Minibinder designs against SecB

The target is preprotein translocase subunit SecB from Bacteroidia.

Target sequence: MEQVNVNFQIKGIELLEINLNNPQIPLNLERTYNFNINIEQRINNDEKLVIVVTSVDLIHEEDKQCHASIKTSCIFFVENFQDFMVANSNQVNLPDQFIVTLNSISLSTTRGIMFSSFKGTFMHNVYMPIVNPSAFVTKKQNEV

Starting binder: RIRRKILDIYYMPLNEESLKELREEIAELEEELGVPISYSIQALPDGRGEVYVYYEVEVEDEN

Here is the predicted structure of the unmutated complex.
Amino acid sequence: MEQVNVNFQIKGIELLEINLNNPQIPLNLERTYNFNINIEQRINNDEKLVIVVTSVDLIHEEDKQCHASIKTSCIFFVENFQDFMVANSNQVNLPDQFIVTLNSISLSTTRGIMFSSFKGTFMHNVYMPIVNPSAFVTKKQNEV
Amino acid sequence: RIRRKILDIYYMPLNEESLKELREEIAELEEELGVPISYSIQALPDGRGEVYVYYEVEVEDEN
């Protein structure tokens, strides 16, 4: 089992976007939502940052419309960032387990922001499910 | 067809207090207008949020 030491700290948490599309016609009392979750990692080499952008769309199962969405970013400063730079490339080769950790932090942060943001609205009882943070790891970091 | 009718566009600080105040204003608008009210917020580089307050109107197409 390989272990790679990544030294990092959280630098910021940003709320990027909220949409609340209140349905025009009252729906059935059952409010079942499909959660469409997307996680993107953005790298800023100059600042030694990994920025994890999480987007969540809540699609009502019956009417297929998006009733709510949220986009957040979690900003991580990586102290030993240069250890993961690919020679002669803009690419960064971060360990998969580190990406899983960042995704886990970002998903949990987004769940909390979503709960707080939807409190007092028609979405007040809707919670983001527990998801596998490994599902959002890409392999492109190992390619140049 | 669904169209959005814009009721207001404004800027506010993006913090918990401002979001709470927005939700209270939406509830008041819903009571006054009698329609479900929607909103969207986009963060600006200066830390404010640009807020769109709207509601959806179903528009029938003519044959």
């Amino acid at each position: 089992m390989e272990q790679v030491n990544v030294n990092f700290q959280i630098k910021g948490i940003e709320l990027l976007e909220i949409n609340l599309n209140n349905p025009q016609i009252p729906l059935n009392l059952e409010r079942t939502y499909n959660f469409n979750i997307n996680i993107e990692q953005r790298i800023n080499n100059d600042e030694k940052l990994v920025i994890v952008v999480t987007s969540v769309d809540l699609i009502h199962e019956e009417d297929k419309q998006c009733h709510a969405s949220i986009k957040t970013s979690c900003i991580f400063f990586v102290e030993n960032f240069q250890d993961f730079m690919v020679a002669n490339s803009n690419q960064v080769n971060l360990p998969d387990q580190f990406i899983v950790t960042l995704n886990s932090i970002s998903l949990s942060t987004t769940r909390g922001i979503m709960f707080s943001s939807f409190k007092g609205t028609f979405m007040h009882n809707v919670y983001m499910p527990i998801v596998n943070p490994s599902a959002f790891v890409t392999k492109k970091q190992n390619e140049v | 067809r669904i169209r959005r009718k814009i009721l207001d566009i404004y800027y506010m600080p993006l913090n918990e207090e401002s979001l709470k105040e927005l939700r209270e204003e939406i509830a008041e608008l819903e009571e006054e207008l009698g329609v479900p009210i929607s909103y969207s917020i986009q963060a600006l580089p200066d830390g404010r949020g640009e807020v769109y307050v709207y509601y959806e109107v179903e528009v029938e197409d003519e044959n």

All structures and effects on binding described here are computed predictions, and none has been tested experimentally.

Design 1. Q42A ranks lower than the starting binder, which remains the reference. Binder Gln42 lies in strand 2, which pairs with a target strand, and packs against target Glu17. With alanine there, the complex has no reliable pose. The shorter side chain and alanine's weaker preference for strands may both contribute.

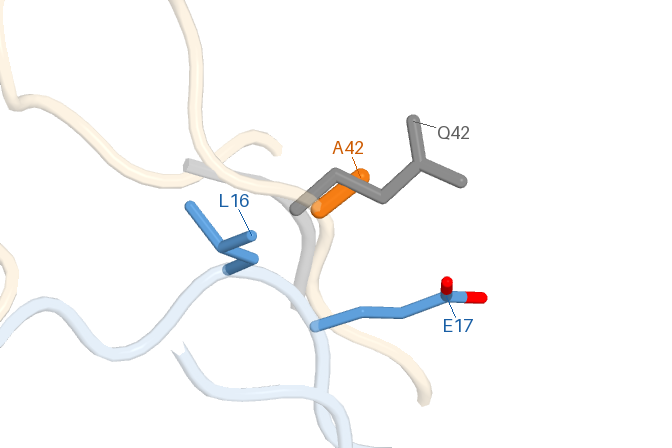
Q42A near target Leu16 and Glu17, with the old side chain in gray, the new one in orange and target residues in blue. Only one of the repeated predictions is pictured each time, with dashes for its possible hydrogen bonds; a bond that most other predictions lack is treated as absent in the text.

Design 2. S40T with A43E gives a much poorer predicted binder. In the reference's strand 2, Ser40 rests against target Asn19, while Ala43 makes backbone hydrogen bonding and side-chain contact with target Leu16. The variant cannot be placed with confidence. A new negative charge near target Glu14 and Glu17 is a plausible cause, but the threonine could also be responsible.

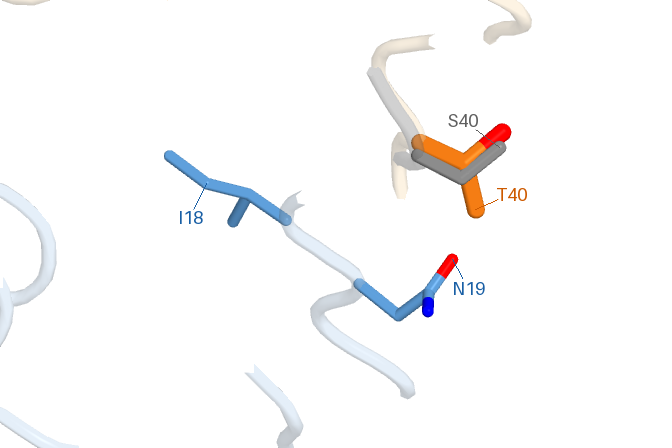
S40T near target Ile18 and Asn19, with the variant overlaid on the reference pose.

Design 3. L14F increases predicted affinity. Leu14, in a binder loop, only grazes target Leu15, whereas phenylalanine packs against both Leu15 and Ile18 of the target. The larger ring probably covers this hydrophobic patch more fully. Binder Ser38 and Ser40 also gain hydrogen bonds to target Asn21 and Asn19, respectively. This design becomes the reference.

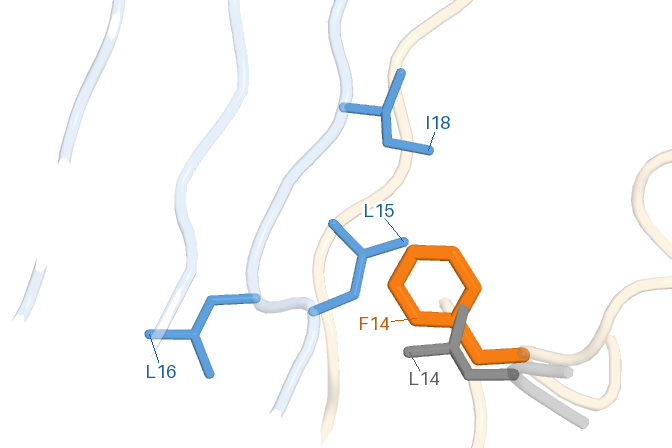
L14F beside target Leu15, Leu16 and Ile18.

Design 4. With E30S and Y39L, the design ranks lower. Glu30 in binder helix 1 hydrogen-bonds to target Asn22, and the shorter serine keeps no consistent contact. In strand 2, Leu39 retains the tyrosine's backbone pairing and packing with target Leu20. Elsewhere, binder Phe14 loses touch with target Ile18. The missing Glu30 bond may explain the decline, though neither mutation is tested alone.

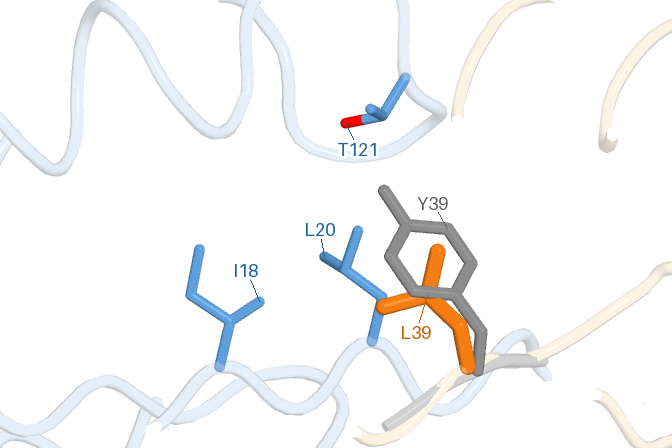
Y39L near target Ile18, Leu20 and Thr121.

Design 5. P36G leaves predicted affinity about the same. Pro36, in the binder loop before strand 2, lies against target Asn22, Pro23 and Gln24. Glycine gives up that packing and makes a backbone hydrogen bond to Gln24, while neighboring hydrogen bonds to target Asn21 and Asn22 disappear. The proline ring appears dispensable, but the reference is unchanged.

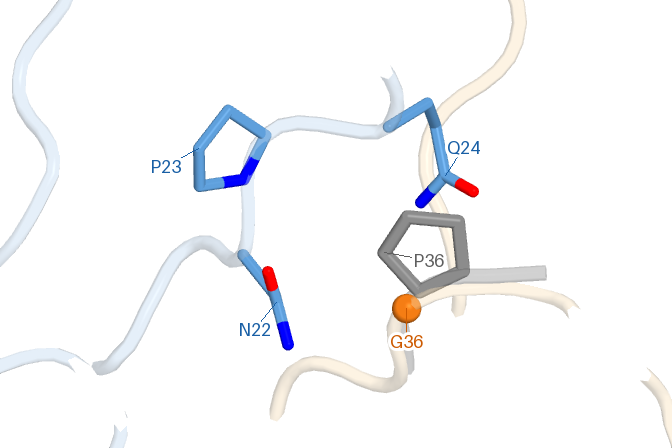
P36G beside target Asn22, Pro23 and Gln24.

Design 6. Combining F14L and R23L sharply decreases predicted affinity, and no dependable pose emerges. F14L removes the ring that covers target Leu15 and Ile18. R23L replaces a helix 1 arginine that hydrogen-bonds to the backbone of target Lys119 and packs against target Thr121. Since the starting binder docks with Leu14, the loss of the pose points to R23L, probably because a leucine side chain cannot donate hydrogen bonds.

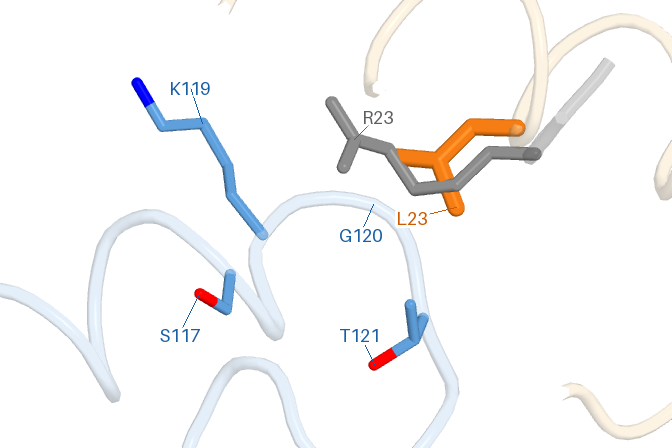
R23L near target Ser117, Lys119, Gly120 and Thr121.

Design 7. Q42K together with A43R yields a better predicted binder. In strand 2, Arg43 keeps the alanine's contacts with target Leu16 and adds a salt bridge to target Glu14 and a hydrogen bond to the backbone of target Leu15. Lys42 only brushes target Leu16 and Glu17. The contacts suggest a larger role for arginine, although both positive charges may suit this acidic stretch. Both mutations enter the reference.

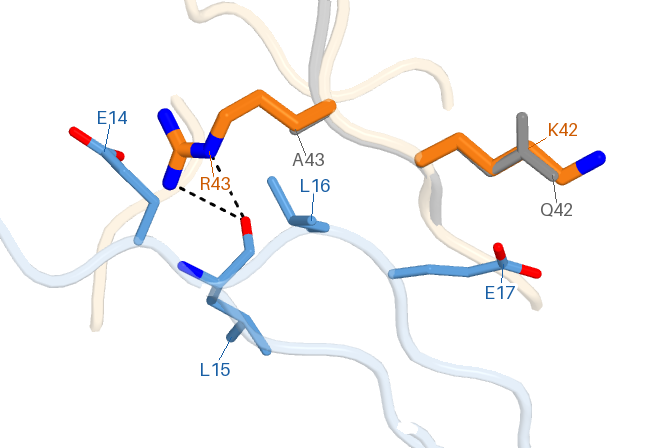
Q42K and A43R alongside target Glu14, Leu15, Leu16 and Glu17.

Design 8. S38L ranks far below the reference. Ser38 in binder strand 2 sits against target Asn21 and hydrogen-bonds to the backbone of target Asn22. The leucine variant has no convincing pose. Leucine lacks the hydroxyl and is much bulkier, so it may both forfeit the bond and crowd the paired strands.

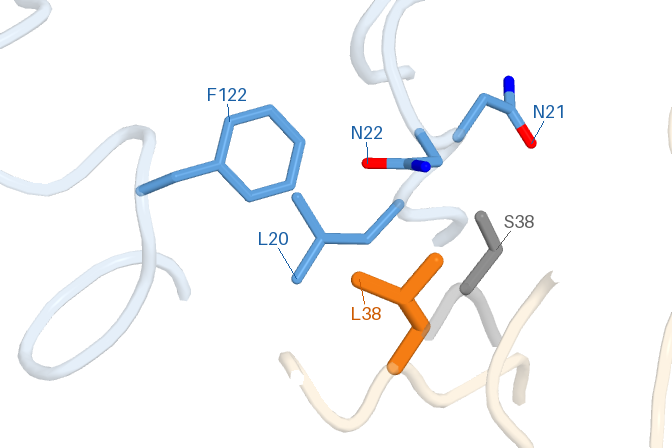
S38L near target Leu20, Asn21, Asn22 and Phe122.

Design 9. Predicted affinity increases with R23K and Y39F. Binder Lys23 retains the arginine's contacts with target Lys119 and Thr121, and also hydrogen-bonds to the backbone of target Ser116 and Ser117. Its amino group seems well suited to the carbonyls exposed at the end of this target helix. Binder Phe39 engages target Leu20 as tyrosine does, and binder Leu19 gains packing against target Ser117. The mutations' effects are not separated, and both are carried forward.

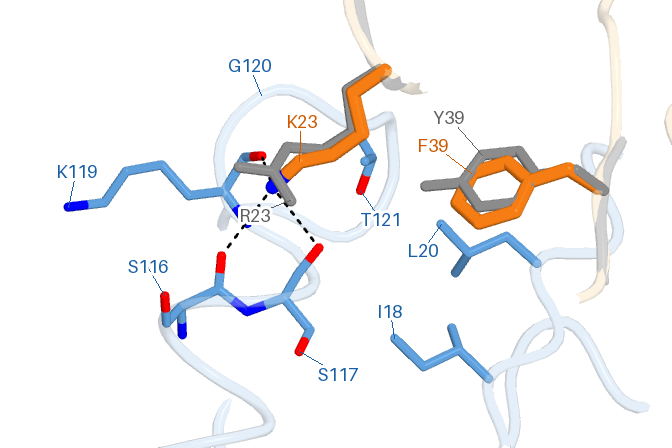
R23K and Y39F with target Ile18, Leu20, Ser116, Ser117, Lys119, Gly120 and Thr121.

Design 10. The pair F39D and E56R makes a far poorer predicted binder, with no trustworthy pose. In the reference, Phe39 packs against target Leu20, and Glu56 in strand 3 makes a backbone hydrogen bond to target Gln24. Aspartate puts a charge at a hydrophobic contact and is poorly suited to strands, which could account for the result. The charge reversal at binder position 56 may also matter.

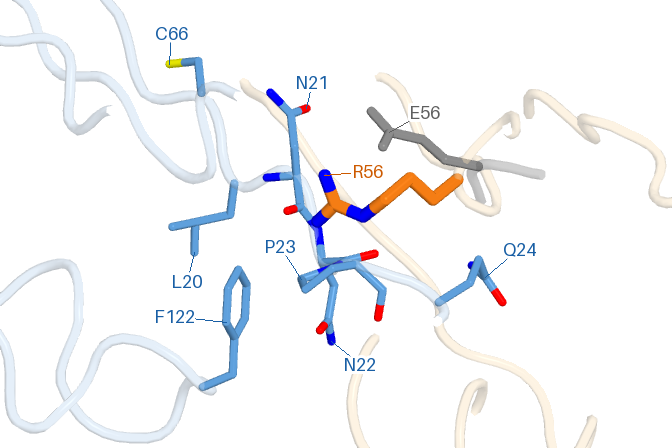
E56R near target Asn21, Asn22, Pro23 and Gln24, with the variant overlaid on the reference pose.

Design 11. I37V ranks about level with the reference and is not kept. In this binder loop, isoleucine and valine alike make only marginal contact with target Asn22, so removing a methyl group changes little at the interface.

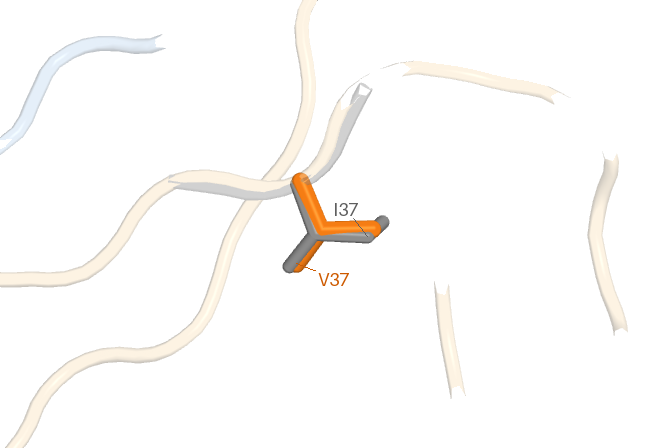
I37V, with no target residue close enough to be drawn.

Design 12. F39L plus Y54F makes no appreciable difference to predicted affinity, and the reference stands. Binder Leu39 preserves backbone pairing and packing with target Leu20. In strand 3, Phe54 lacks the hydroxyl that bonds to target Asn21, while binder Ile41 gains packing against target Ile18. Leucine thus appears acceptable at position 39, adding to the suspicion that E30S is the costly mutation in design 4.

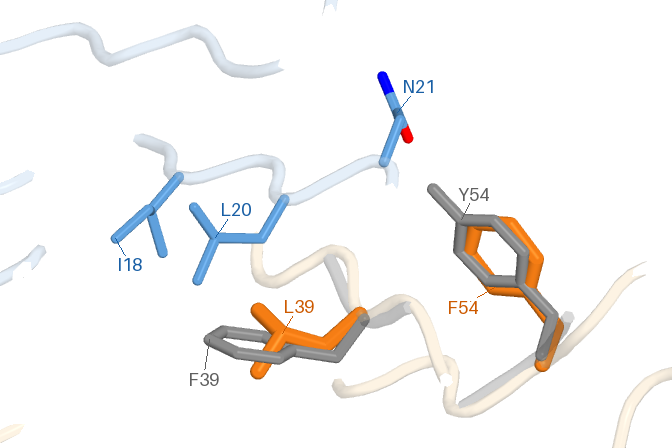
F39L and Y54F near target Ile18, Leu20 and Asn21.

Design 13. F14Y causes a large decrease in predicted affinity. The tyrosine in this binder loop still packs against target Leu15 and adds a hydrogen bond to its backbone, but loses contact with target Ile18. Binder Leu19 also loses its packing against target Ile18 and Ser117. Accommodating the hydroxyl may pull the ring off the hydrophobic patch, at a cost the new bond does not repay.

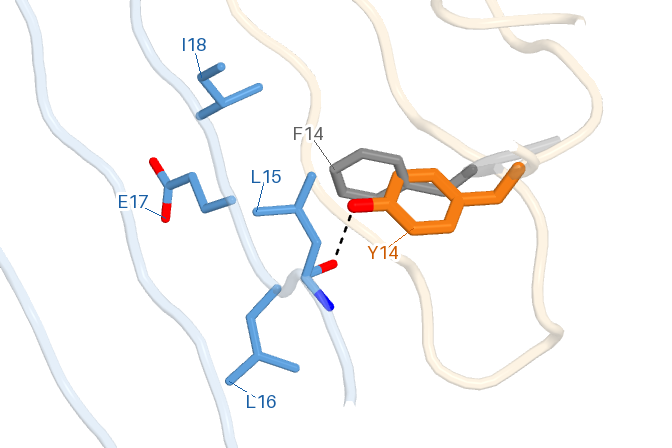
F14Y beside target Leu15, Leu16, Glu17 and Ile18.

Design 14. With E16H and V57H, the ranking is essentially unchanged, and neither is retained. In binder helix 1, the hydrogen bond from Glu16 to target Ser116 gives way to a glancing histidine contact. His57 in strand 3 just reaches target Gln24, where valine has no lasting contact. Both positions seem peripheral.

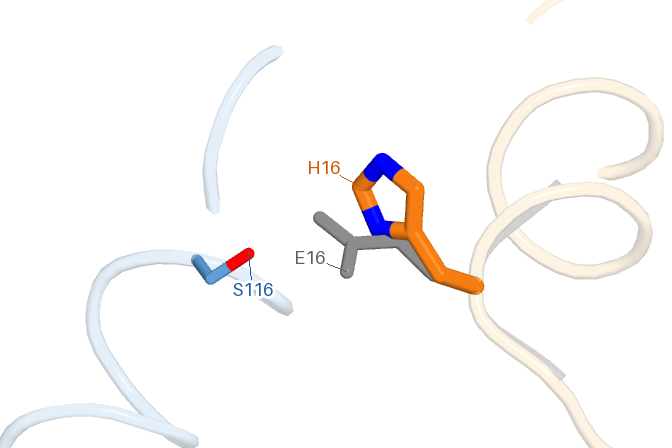
E16H near target Ser116.

Design 15. P36G paired with E56L ranks higher. Binder Gly36 sheds the proline's packing but keeps a backbone hydrogen bond to target Gln24. Leu56 in strand 3 exchanges the glutamate's backbone bond to that residue for packing against target Asn21. Binder Ile2 and Ile41 gain contacts with target Gln65 and Ile18, respectively. P36G alone is neutral in design 5, so the leucine probably drives the gain, though the background differs. The pair joins the reference.

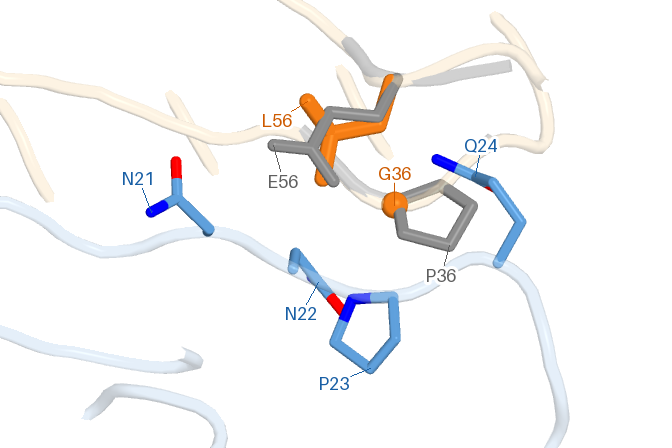
P36G and E56L beside target Asn21, Asn22, Pro23 and Gln24.

Design 16. F39Q with R43H is a poorer predicted binder. Both strand 2 positions keep their backbone pairing, but Gln39 loses the phenylalanine's contact with target Ile18, and His43 loses the salt bridge to target Glu14. Less hydrophobic coverage, weaker charge attraction or both could be responsible.

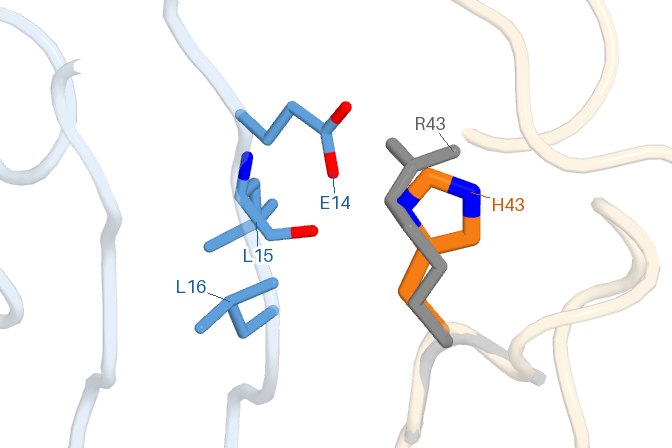
R43H near target Glu14, Leu15 and Leu16.

Design 17. Predicted affinity holds roughly steady with E16G, which is not adopted. Glu16 in binder helix 1 only skims target Ser116 in the current reference, and glycine makes no persistent contact. As in design 14, this side chain appears to contribute little.

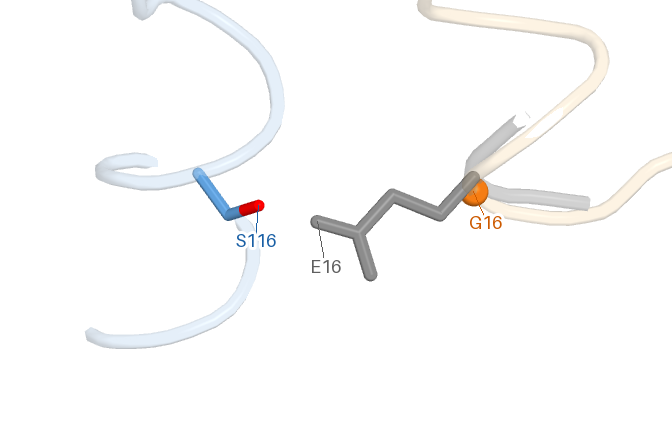
E16G near target Ser116.

The best design overall is design 15, which ranks far above the starting binder and has a confidently predicted interface. It carries L14F, R23K, P36G, Y39F, Q42K, A43R and E56L.

Final binder: RIRRKILDIYYMPFNEESLKELKEEIAELEEELGVGISFSIKRLPDGRGEVYVYYLVEVEDEN

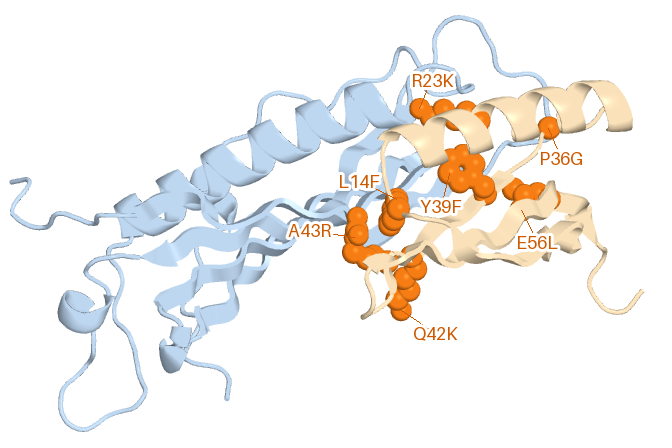
The final complex, with the target in pale blue, the binder in pale orange and side chains that differ from the start as orange spheres.

The predictions favor a binder that pairs its strand 2 with the target strand, through backbone hydrogen bonds from positions 39, 41 and 43 to target Leu20, Ile18 and Leu16. Hydrophobic side chains should cover the adjoining surface: phenylalanine at binder position 14 over target Leu15 and Ile18, and phenylalanine or possibly leucine at 39 against target Leu20. Near target Glu14 and Glu17, the favored combination is Lys42 with Arg43.

At the other end of the strand, the models favor a small, polar Ser38 beside target Asn21 and Asn22, probably supported by binder Glu30 and Leu56. Binder position 23 appears to need a long, positive hydrogen-bond donor for the target backbone around Ser116 to Lys119, with lysine in the best design. Binder positions 16, 36 and 37 tolerate the mutations tried.

The clearest things to avoid in the binder are tyrosine at 14, leucine at 23 or 38, and alanine at 42. Acidic residues at 39 and 43 also look unfavorable, although each is seen only alongside another mutation.